The target is fatty acid-binding protein, intestinal-like, from Endopterygota.

Target sequence: MTQNKFHVIKITLNTGTIEIVEAKSLEQHPEKLNVTSVEHYRLGQEMSSIVGTYQHERNENLDEYFKAVGVPYIARKMMSMTSPRLEISNDGDKWTIRTISMIRTVEIVFTPGEEYEEHMPSGVTLKNVTTMEGDSIVTHSVGPDNTKVVRKYDVTEDGLVLTMTHEKSGQVAKRYFKRIP

Starting binder sequence: DDDEELNLLILIPLAMEVMYYVAKGDDEKAEEAAEKARKYIEEHLGLEDPDMREAYELLKNPKNLRKYLYYFQ

Backbone model:
């Protein structure tokens, strides 16, 4: 018998069930989303390749990033266990980025280059500007305490990488997603 | 060691239940879930670890976790 054992633990939420079979497999339960058509035009051909649905697979430096941001230990551990689905869509000059997790669904709607507000659950408002920089979507966010973060979405061969930069500390974290239908 | 890793695997889902009800704005169920998580810390993890003390203190007033919901995206 191995010295380290994995246990099946069933935790029930009022609206669903969380099962933990192995710690390493928490990220593996895919949720299928309908994949819609992709529209192409000159600039949109480069940008329309980022349009789609993506499933989170893994992180890099997430704990150190959020530690530098000031997120407490238990919240950081909870975040490392999430495996959100990411939906990026475009309708004319409006873009939508939806992030769907067990905890919440967040939707950001923007027009490139125009400042918009992102409302936090605390009631605090972020000031964001999102631009299209080559094949990338880049969001610069400023909070009320002048906290500055950058979120960069880059298409890869089979998915998407979200790079998060906390400007004050210089910490950089990445979340890796696989494209799904 | 191994027992500590297992205890964290149980604590994290309990804490996620708290966050779920905090996100829903269900203060009563958030408190019920927080009590379960606090009790688990007391009985299995102890409060000598600064991270466990921090978690325990946050769970005394689970509404204070609301500001961290932003990072779950």
């Amino acid at each position: 018998m191995t010295q380290n054992k994995f246990h099946v633990i069933k935790i029930t939420l009022n609206t669903g069930t969380i099962e933990i079979v192995e710690a390493k497999s928490l990220e593996q339960h895919p949720e299928k989303l309908n994949v819609t058509s992709v529209e192409h035009y000159r600039l949109g051909q480069e940008m329309s390749s980022i349009v789609g649905t993506y499933q989170h697979e893994r992180n890099e430096n997430l704990d150190e990033y959020f530690k530098a941001v000031g997120v407490p230990y238990i919240a950081r551990k909870m975040m490392s266990m999430t495996s959100p689905r990411l939906e990026i869509s475009n309708d004319g000059d409006k873009w939508t980025i939806r992030t769907i997790s067990m905890i919440r669904t967040v939707e950001i709607v923007f027009t490139p280059g125009e400042e918009y507000e992102e409302h936090m659950p605390s009631g605090v408002t972020l000031k964001n500007v999102t631009t299209m920089e080559g094949d990338s979507i880049v969001t610069h966010s400023v909070g009320p305490d002048n906290t500055k973060v950058v979120r960069k979405y880059d298409v890869t061969e089979d998915g998407l990488v979200l790079t998060m930069t906390h400007e004050k500390s210089g910490q950089v974290a990445k979340r890796y997603f696989k494209r799904i239908p | 060691d191994d027992d500590e890793e297992l205890n964290l695997l149980i604590l994290i889902p309990l804490a996620m239940e708290v966050m779920y009800y905090v996100a829903k704005g269900d203060d009563e169920k958030a408190e019920e879930a927080a009590e379960k998580a606090r009790k688990y810390i007391e009985e299995h993890l102890g409060l000598e670890d600064p991270d466990m003390r921090e978690a325990y203190e946050l769970l005394k007033n689970p509404k204070n976790l609301r500001k961290y919901l932003y990072y779950f995206q």

All structures here are computer models, and the effects on binding are predictions that no experiment has tested.

Problem: What happens when the binder changes D to S at position 51, in helix 3, and L to E at position 69, in helix 4?

Solution: Predicted binding is greatly reduced. S51 rests against target Y73, as D51 does. L69 packs against target R104 and P121, with a backbone hydrogen bond to R104, whereas E69 has only a salt bridge to R104. An exposed charge pair may be poor compensation for that fit, though neither change is tested alone.

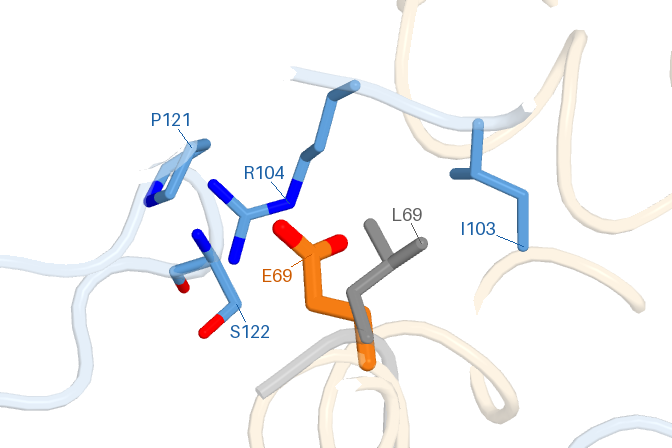
L to E at position 69 is shown near target R104 and P121, with the old side chain gray, the new one orange and target residues blue. Throughout, dashed lines are the polar contacts of just the one model drawn; the discussion ignores those that don't recur across predictions.

Problem: What is the effect of K to R at position 24, in helix 1, with G to D at position 25, in the following loop?

Solution: Predicted binding is improved, and this design becomes the parent sequence. K24 has no stable target contact, but R24 hydrogen-bonds to the backbone of target I103, plausibly helped by arginine's reach and multiple donors. Position 25 makes no lasting contact either way. Binder K67, Y70 and F72 also gain packing, so the benefit may extend beyond the new bond.

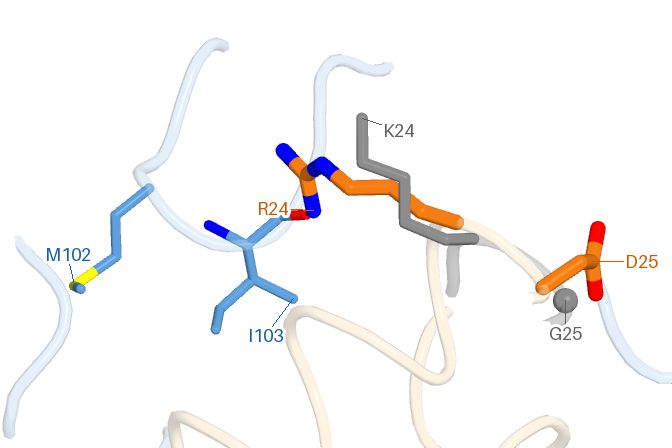
K to R at position 24 and G to D at position 25 are shown with target M102 and I103.

Problem: How does the binder respond to H to N at position 44, in helix 2, and D to N at position 51?

Solution: Predicted binding is essentially unchanged, so the parent sequence stays. Neither residue at position 44 engages the target. N51 keeps the packing against target Y73, suggesting that this contact needs no negative charge.

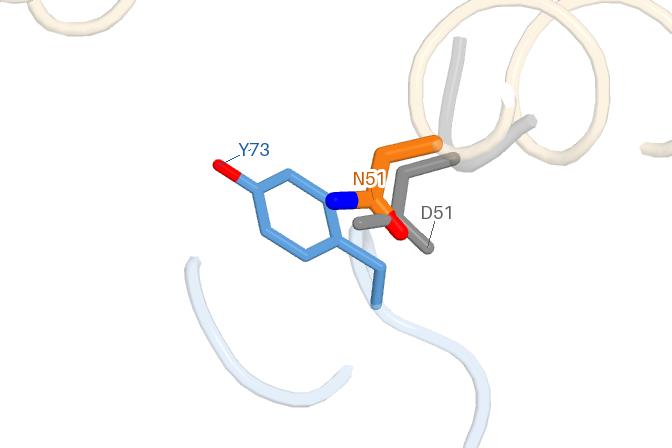
D to N at position 51 is shown beside target Y73.

Problem: What follows from M to W at position 16, in helix 1, and Y to H at position 70, in helix 4?

Solution: Predicted binding is sharply reduced. W16 keeps methionine's contacts with target M78, M102 and I103, adding T82 and a hydrogen bond to the M78 backbone, but binder I12 loses M78. The bulky ring may crowd its neighbor. H70 retains target M120 but gives up tyrosine's packing on E118 and L126 and its hydrogen bond to R151. Either change could be responsible.

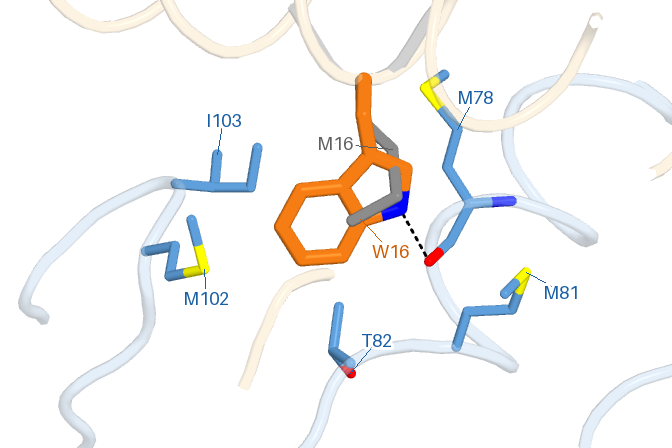
M to W at position 16 is shown among target M78, T82, M102 and I103.

Problem: What comes of E to M at position 54, in helix 3, and Y to R at position 71, in helix 4?

Solution: This design has greatly reduced predicted binding, and the binder shifts on the target. Y71 lies against target F66, V69, V71 and M79, while R71 keeps only F66. A charged group probably suits this nonpolar patch poorly. M54 also loses glutamate's hydrogen bond to the target Y73 backbone and only grazes P72.

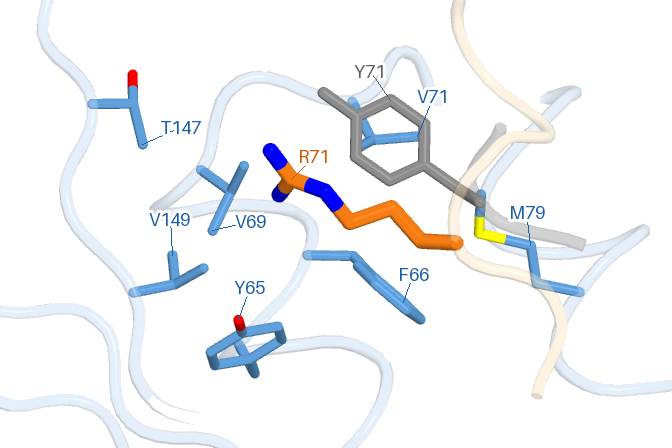
Y to R at position 71 is shown with target F66, V69, V71 and M79.

Problem: How does the binder fare with A to I at position 23, in helix 1, and R to M at position 66, in helix 4?

Solution: Predicted binding is much reduced. Alanine only brushes target I103, whereas I23 packs on I103 and R104. Meanwhile binder M19 loses I103 and binder L69 loses its backbone bond to R104, which suggests crowding. M66 packs on target P121 and S122 but cannot make arginine's hydrogen bond to the P121 backbone.

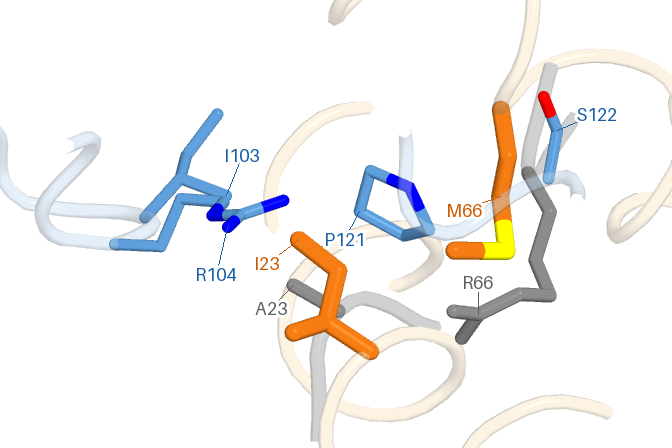
R to M at position 66 and A to I at position 23 are shown with target I103, R104, P121 and S122.

Problem: What about A to L at position 23 with Q to Y at position 73, the binder's last residue?

Solution: Again, predicted binding is greatly reduced. L23 packs on target I103. Glutamine touches target T99 and bonds through its backbone to R175, while tyrosine instead packs on V106, I108, E118 and R151 and hydrogen-bonds to E118. Binder Y70 loses its contacts with E118 and R151, so the two rings may compete for space.

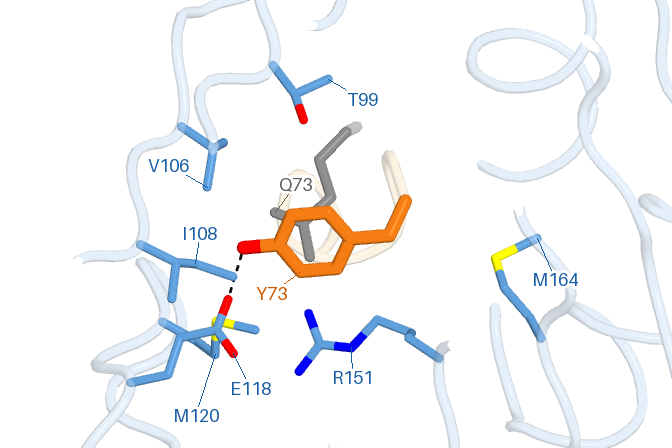
Q to Y at position 73 is shown near target V106, I108, E118 and R151.

Problem: What results from I to V at position 12, in helix 1, and H to N at position 44?

Solution: The pair leaves predicted binding about the same, and the parent sequence is kept. V12 packs on target K77, M78 and M81 just as isoleucine does, so a smaller branched side chain seems sufficient. Position 44 remains out of contact.

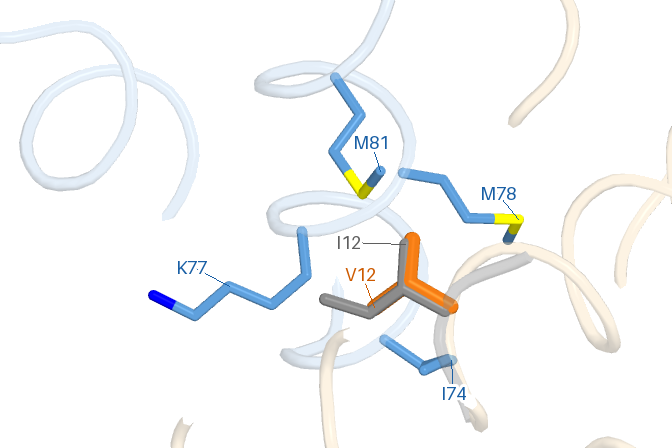
I to V at position 12 is shown against target K77, M78 and M81.

Problem: What happens with M to L at position 16 and Y to E at position 70?

Solution: Predicted binding is improved, and both changes enter the parent sequence. L16 keeps target M78, M102 and I103 and adds M81, a nonpolar surface that suits leucine. E70 gives up target E118, L126 and R151, but packs on M120 and P121 and hydrogen-bonds to the side chain and backbone of S122. Its carboxylate is a good acceptor for this loop. Binder F72 also gains a backbone bond to target R104. The credit cannot be divided between the changes.

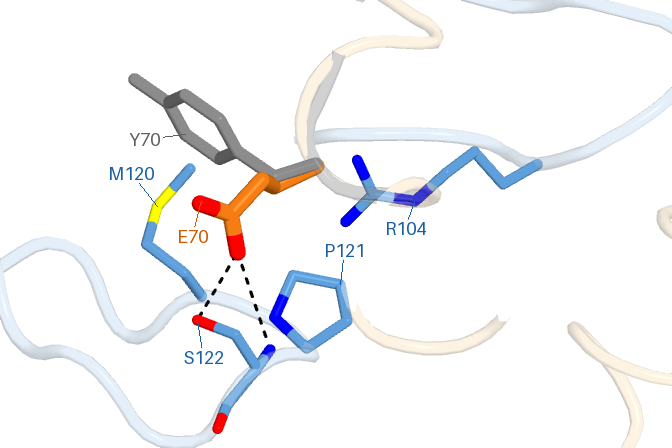
Y to E at position 70 is shown near target M120, P121 and S122, with the old binder overlaid on the new pose.

Problem: What is the effect of L to Y at position 9 and E to Q at position 17, both in helix 1?

Solution: Predicted binding is practically unchanged, and neither change is kept. L9 only grazes target M81, and Y9, E17 and Q17 have no stable contacts. Both positions appear peripheral.

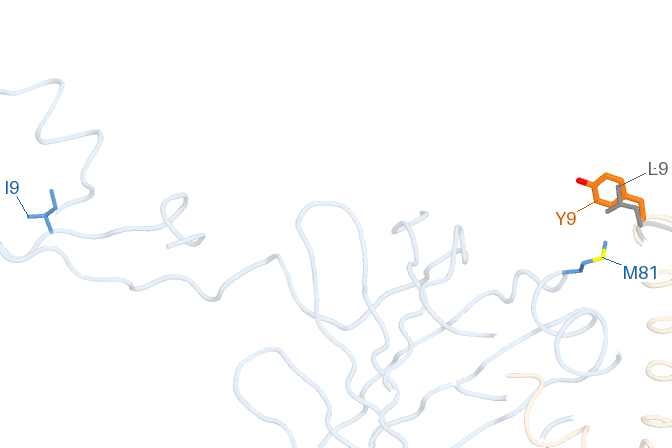
L to Y at position 9 is shown with target I9 and M81.

Problem: How does the binder respond to R to K at position 66 and Y to M at position 71?

Solution: Predicted binding is reduced. Position 66 now makes only glancing contact with target P121, whether arginine or lysine. M71 keeps target F66, V71 and M79 and trades V69 for A75. Methionine matches the nonpolar patch but may fill it less well than a rigid ring, although its effect is not isolated.

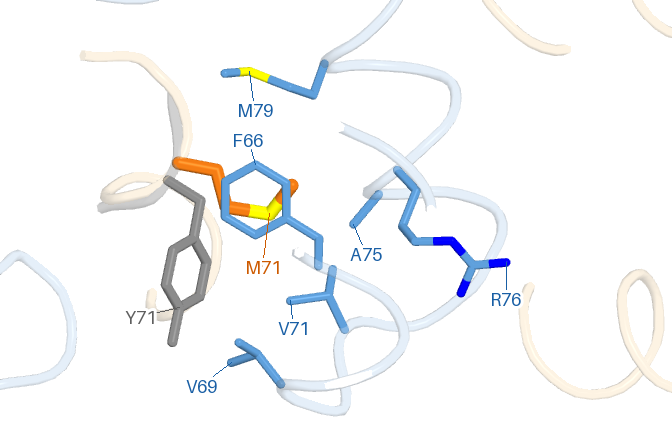
Y to M at position 71 is shown among target F66, V69, V71, A75 and M79.

Problem: What follows from K to Y at position 67, in helix 4, and F to Y at position 72, in the final loop?

Solution: The result is greatly reduced predicted binding, with a shifted pose. F72 sits among target M78, M79, T82, I103 and R104. Y72 moves to L126, S141, T147 and V149, hydrogen-bonding to the G143 and T147 backbones. The original, largely nonpolar site may not accommodate a hydroxyl. Y67 packs on target V124, where lysine only skims S122, and binder R24 and E54 lose their bonds to the target backbone.

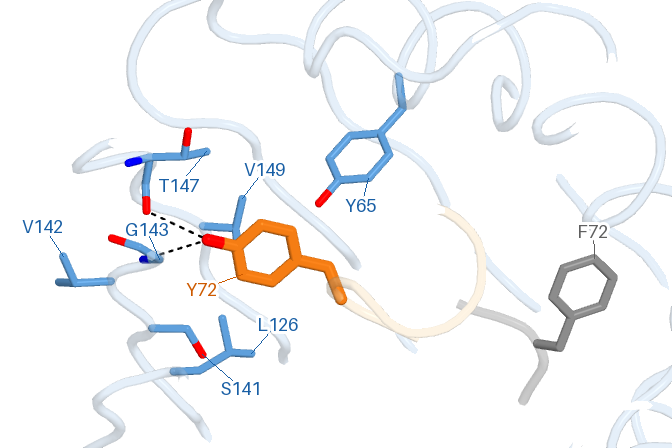
F to Y at position 72 is shown near target L126, S141, G143 and T147, with the old binder overlaid on the new pose.

Problem: What comes of L to V at position 58, in helix 3, and Y to K at position 68, in helix 4?

Solution: Predicted binding is sharply reduced, and the binder moves. L58 packs on target P72, and Y68 on V71, P72 and A75. The shorter V58 loses contact, while K68 only brushes P72 and A75. Together the changes uncover the proline, which probably favors a broad hydrophobic partner.

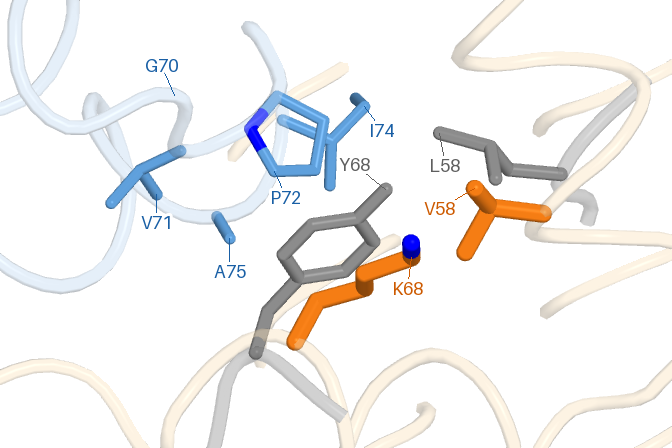
Y to K at position 68 and L to V at position 58 are shown around target V71, P72 and A75.

Problem: How does the binder fare with A to L at position 23 and R to M at position 24?

Solution: Predicted binding is greatly reduced. L23 again packs on target I103, but M24 has no donor to replace arginine's hydrogen bonds to the M102 and I103 backbones. Losing them is a plausible cost. However, every design that enlarges position 23 fares badly, so crowding may also contribute.

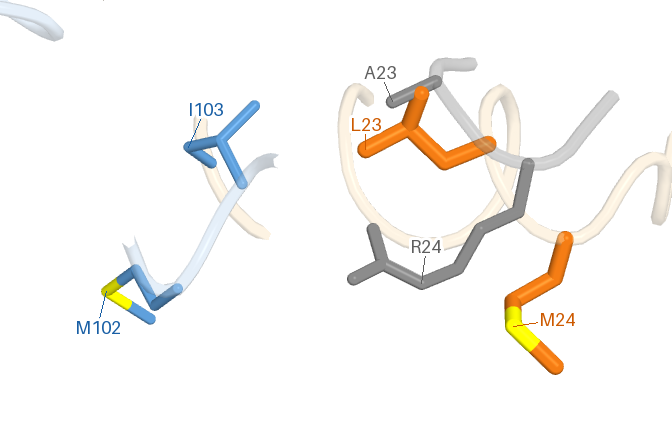
R to M at position 24 and A to L at position 23 are shown with target M102 and I103.

Problem: What about D to W at position 51 and R to I at position 66?

Solution: These changes give reduced predicted binding. W51 still packs on target Y73, and I66 contacts target P121 more fully than arginine does. Binder L16 loses target M81 and binder F72 loses its bond to target R104, but the neutral design at positions 9 and 17 shares those losses. The contacts do not explain this result.

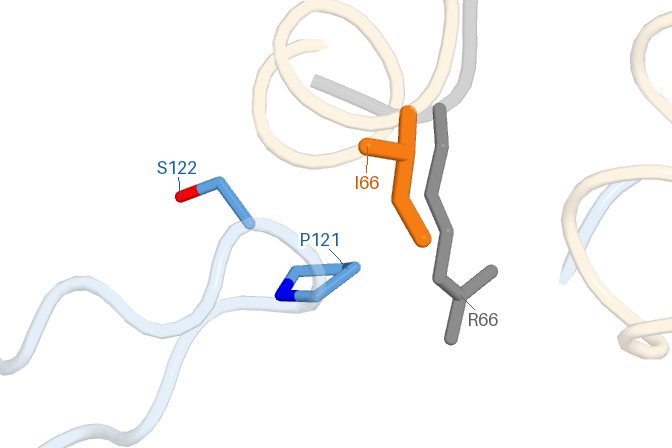
R to I at position 66 is shown beside target P121 and S122.

Problem: What results from D to Y at position 51 and E to D at position 54?

Solution: Predicted binding is about the same, so the parent sequence stands. Y51 maintains the packing on target Y73. The shorter D54 only grazes target P72 and loses the hydrogen bond to the Y73 backbone. That bond may be dispensable, or the tyrosine may offset its loss.

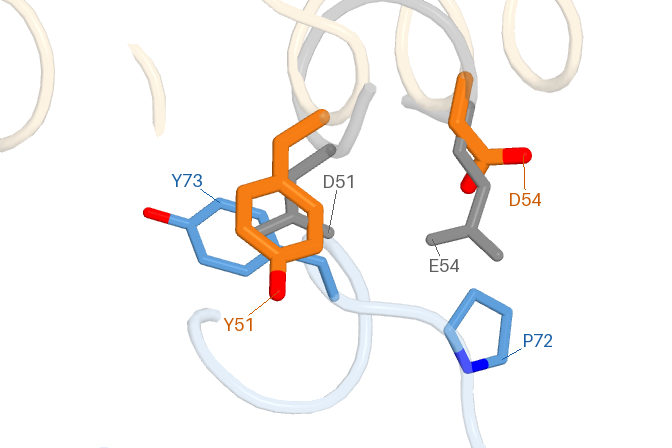
E to D at position 54 and D to Y at position 51 are shown with target P72 and Y73.

Problem: What happens with I to V at position 12 and P to I at position 13, both in helix 1?

Solution: Predicted binding is essentially unchanged, and the changes are not retained. V12 again preserves the contacts with target K77, M78 and M81. I13 touches target M81 more lightly than proline does, while binder L9 gains packing there, perhaps compensating.

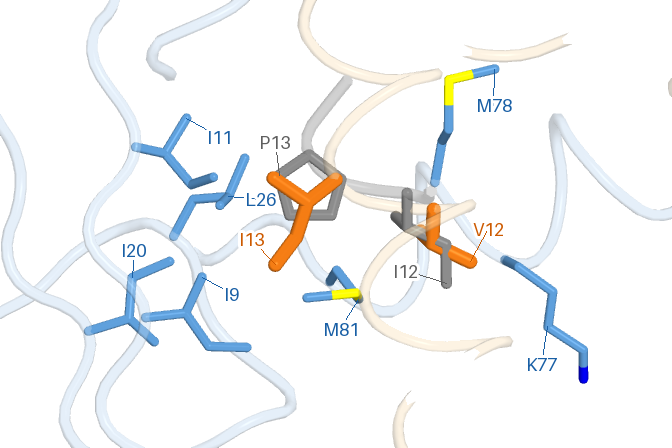
I to V at position 12 and P to I at position 13 are shown near target K77, M78 and M81.

The best design carries M to L at position 16, K to R at position 24, G to D at position 25 and Y to E at position 70. Its predicted binding is greatly improved over the start, and its interface is modeled with confidence.

Final binder sequence: DDDEELNLLILIPLALEVMYYVARDDDEKAEEAAEKARKYIEEHLGLEDPDMREAYELLKNPKNLRKYLEYFQ

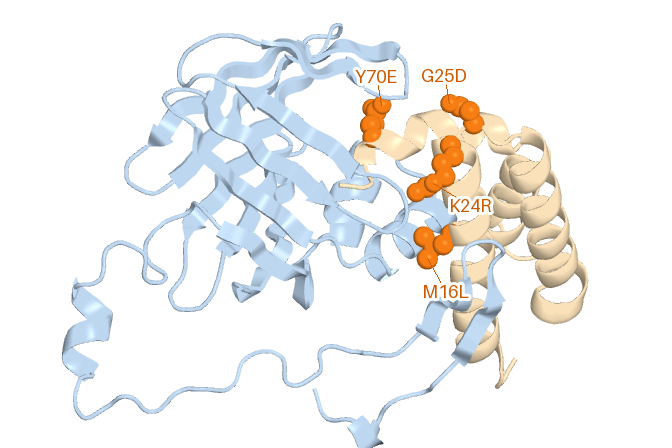
The final complex is shown with the target pale blue, the binder pale orange and the side chains that differ from the start as orange spheres.

Although the changes are all tested in pairs, the predictions favor a consistent pattern. Aliphatic side chains at binder positions 11, 12, 15, 16 and 19 cover target I74, M78, M81 and I103, with leucine favored at 16 and isoleucine or valine acceptable at 12. Binder L58 and Y68 cover target P72, binder L69 meets target P121, and the rings of binder Y71 and F72 fill the nonpolar surface around target F66, M78 and M79. Polar contacts suit the target's loops: binder R24 donates hydrogen bonds to the M102 and I103 backbones, and binder E70 accepts them from S122.

Binder positions 9, 13, 17 and 44 appear tolerant, and position 51 accepts asparagine or tyrosine. The predictions favor keeping a small residue at binder position 23 and, less clearly, arginine at 66. They disfavor designs that put charge at 68, 69 or 71, tryptophan at 16, or tyrosine at 72 or 73, even when the new side chain makes contacts of its own.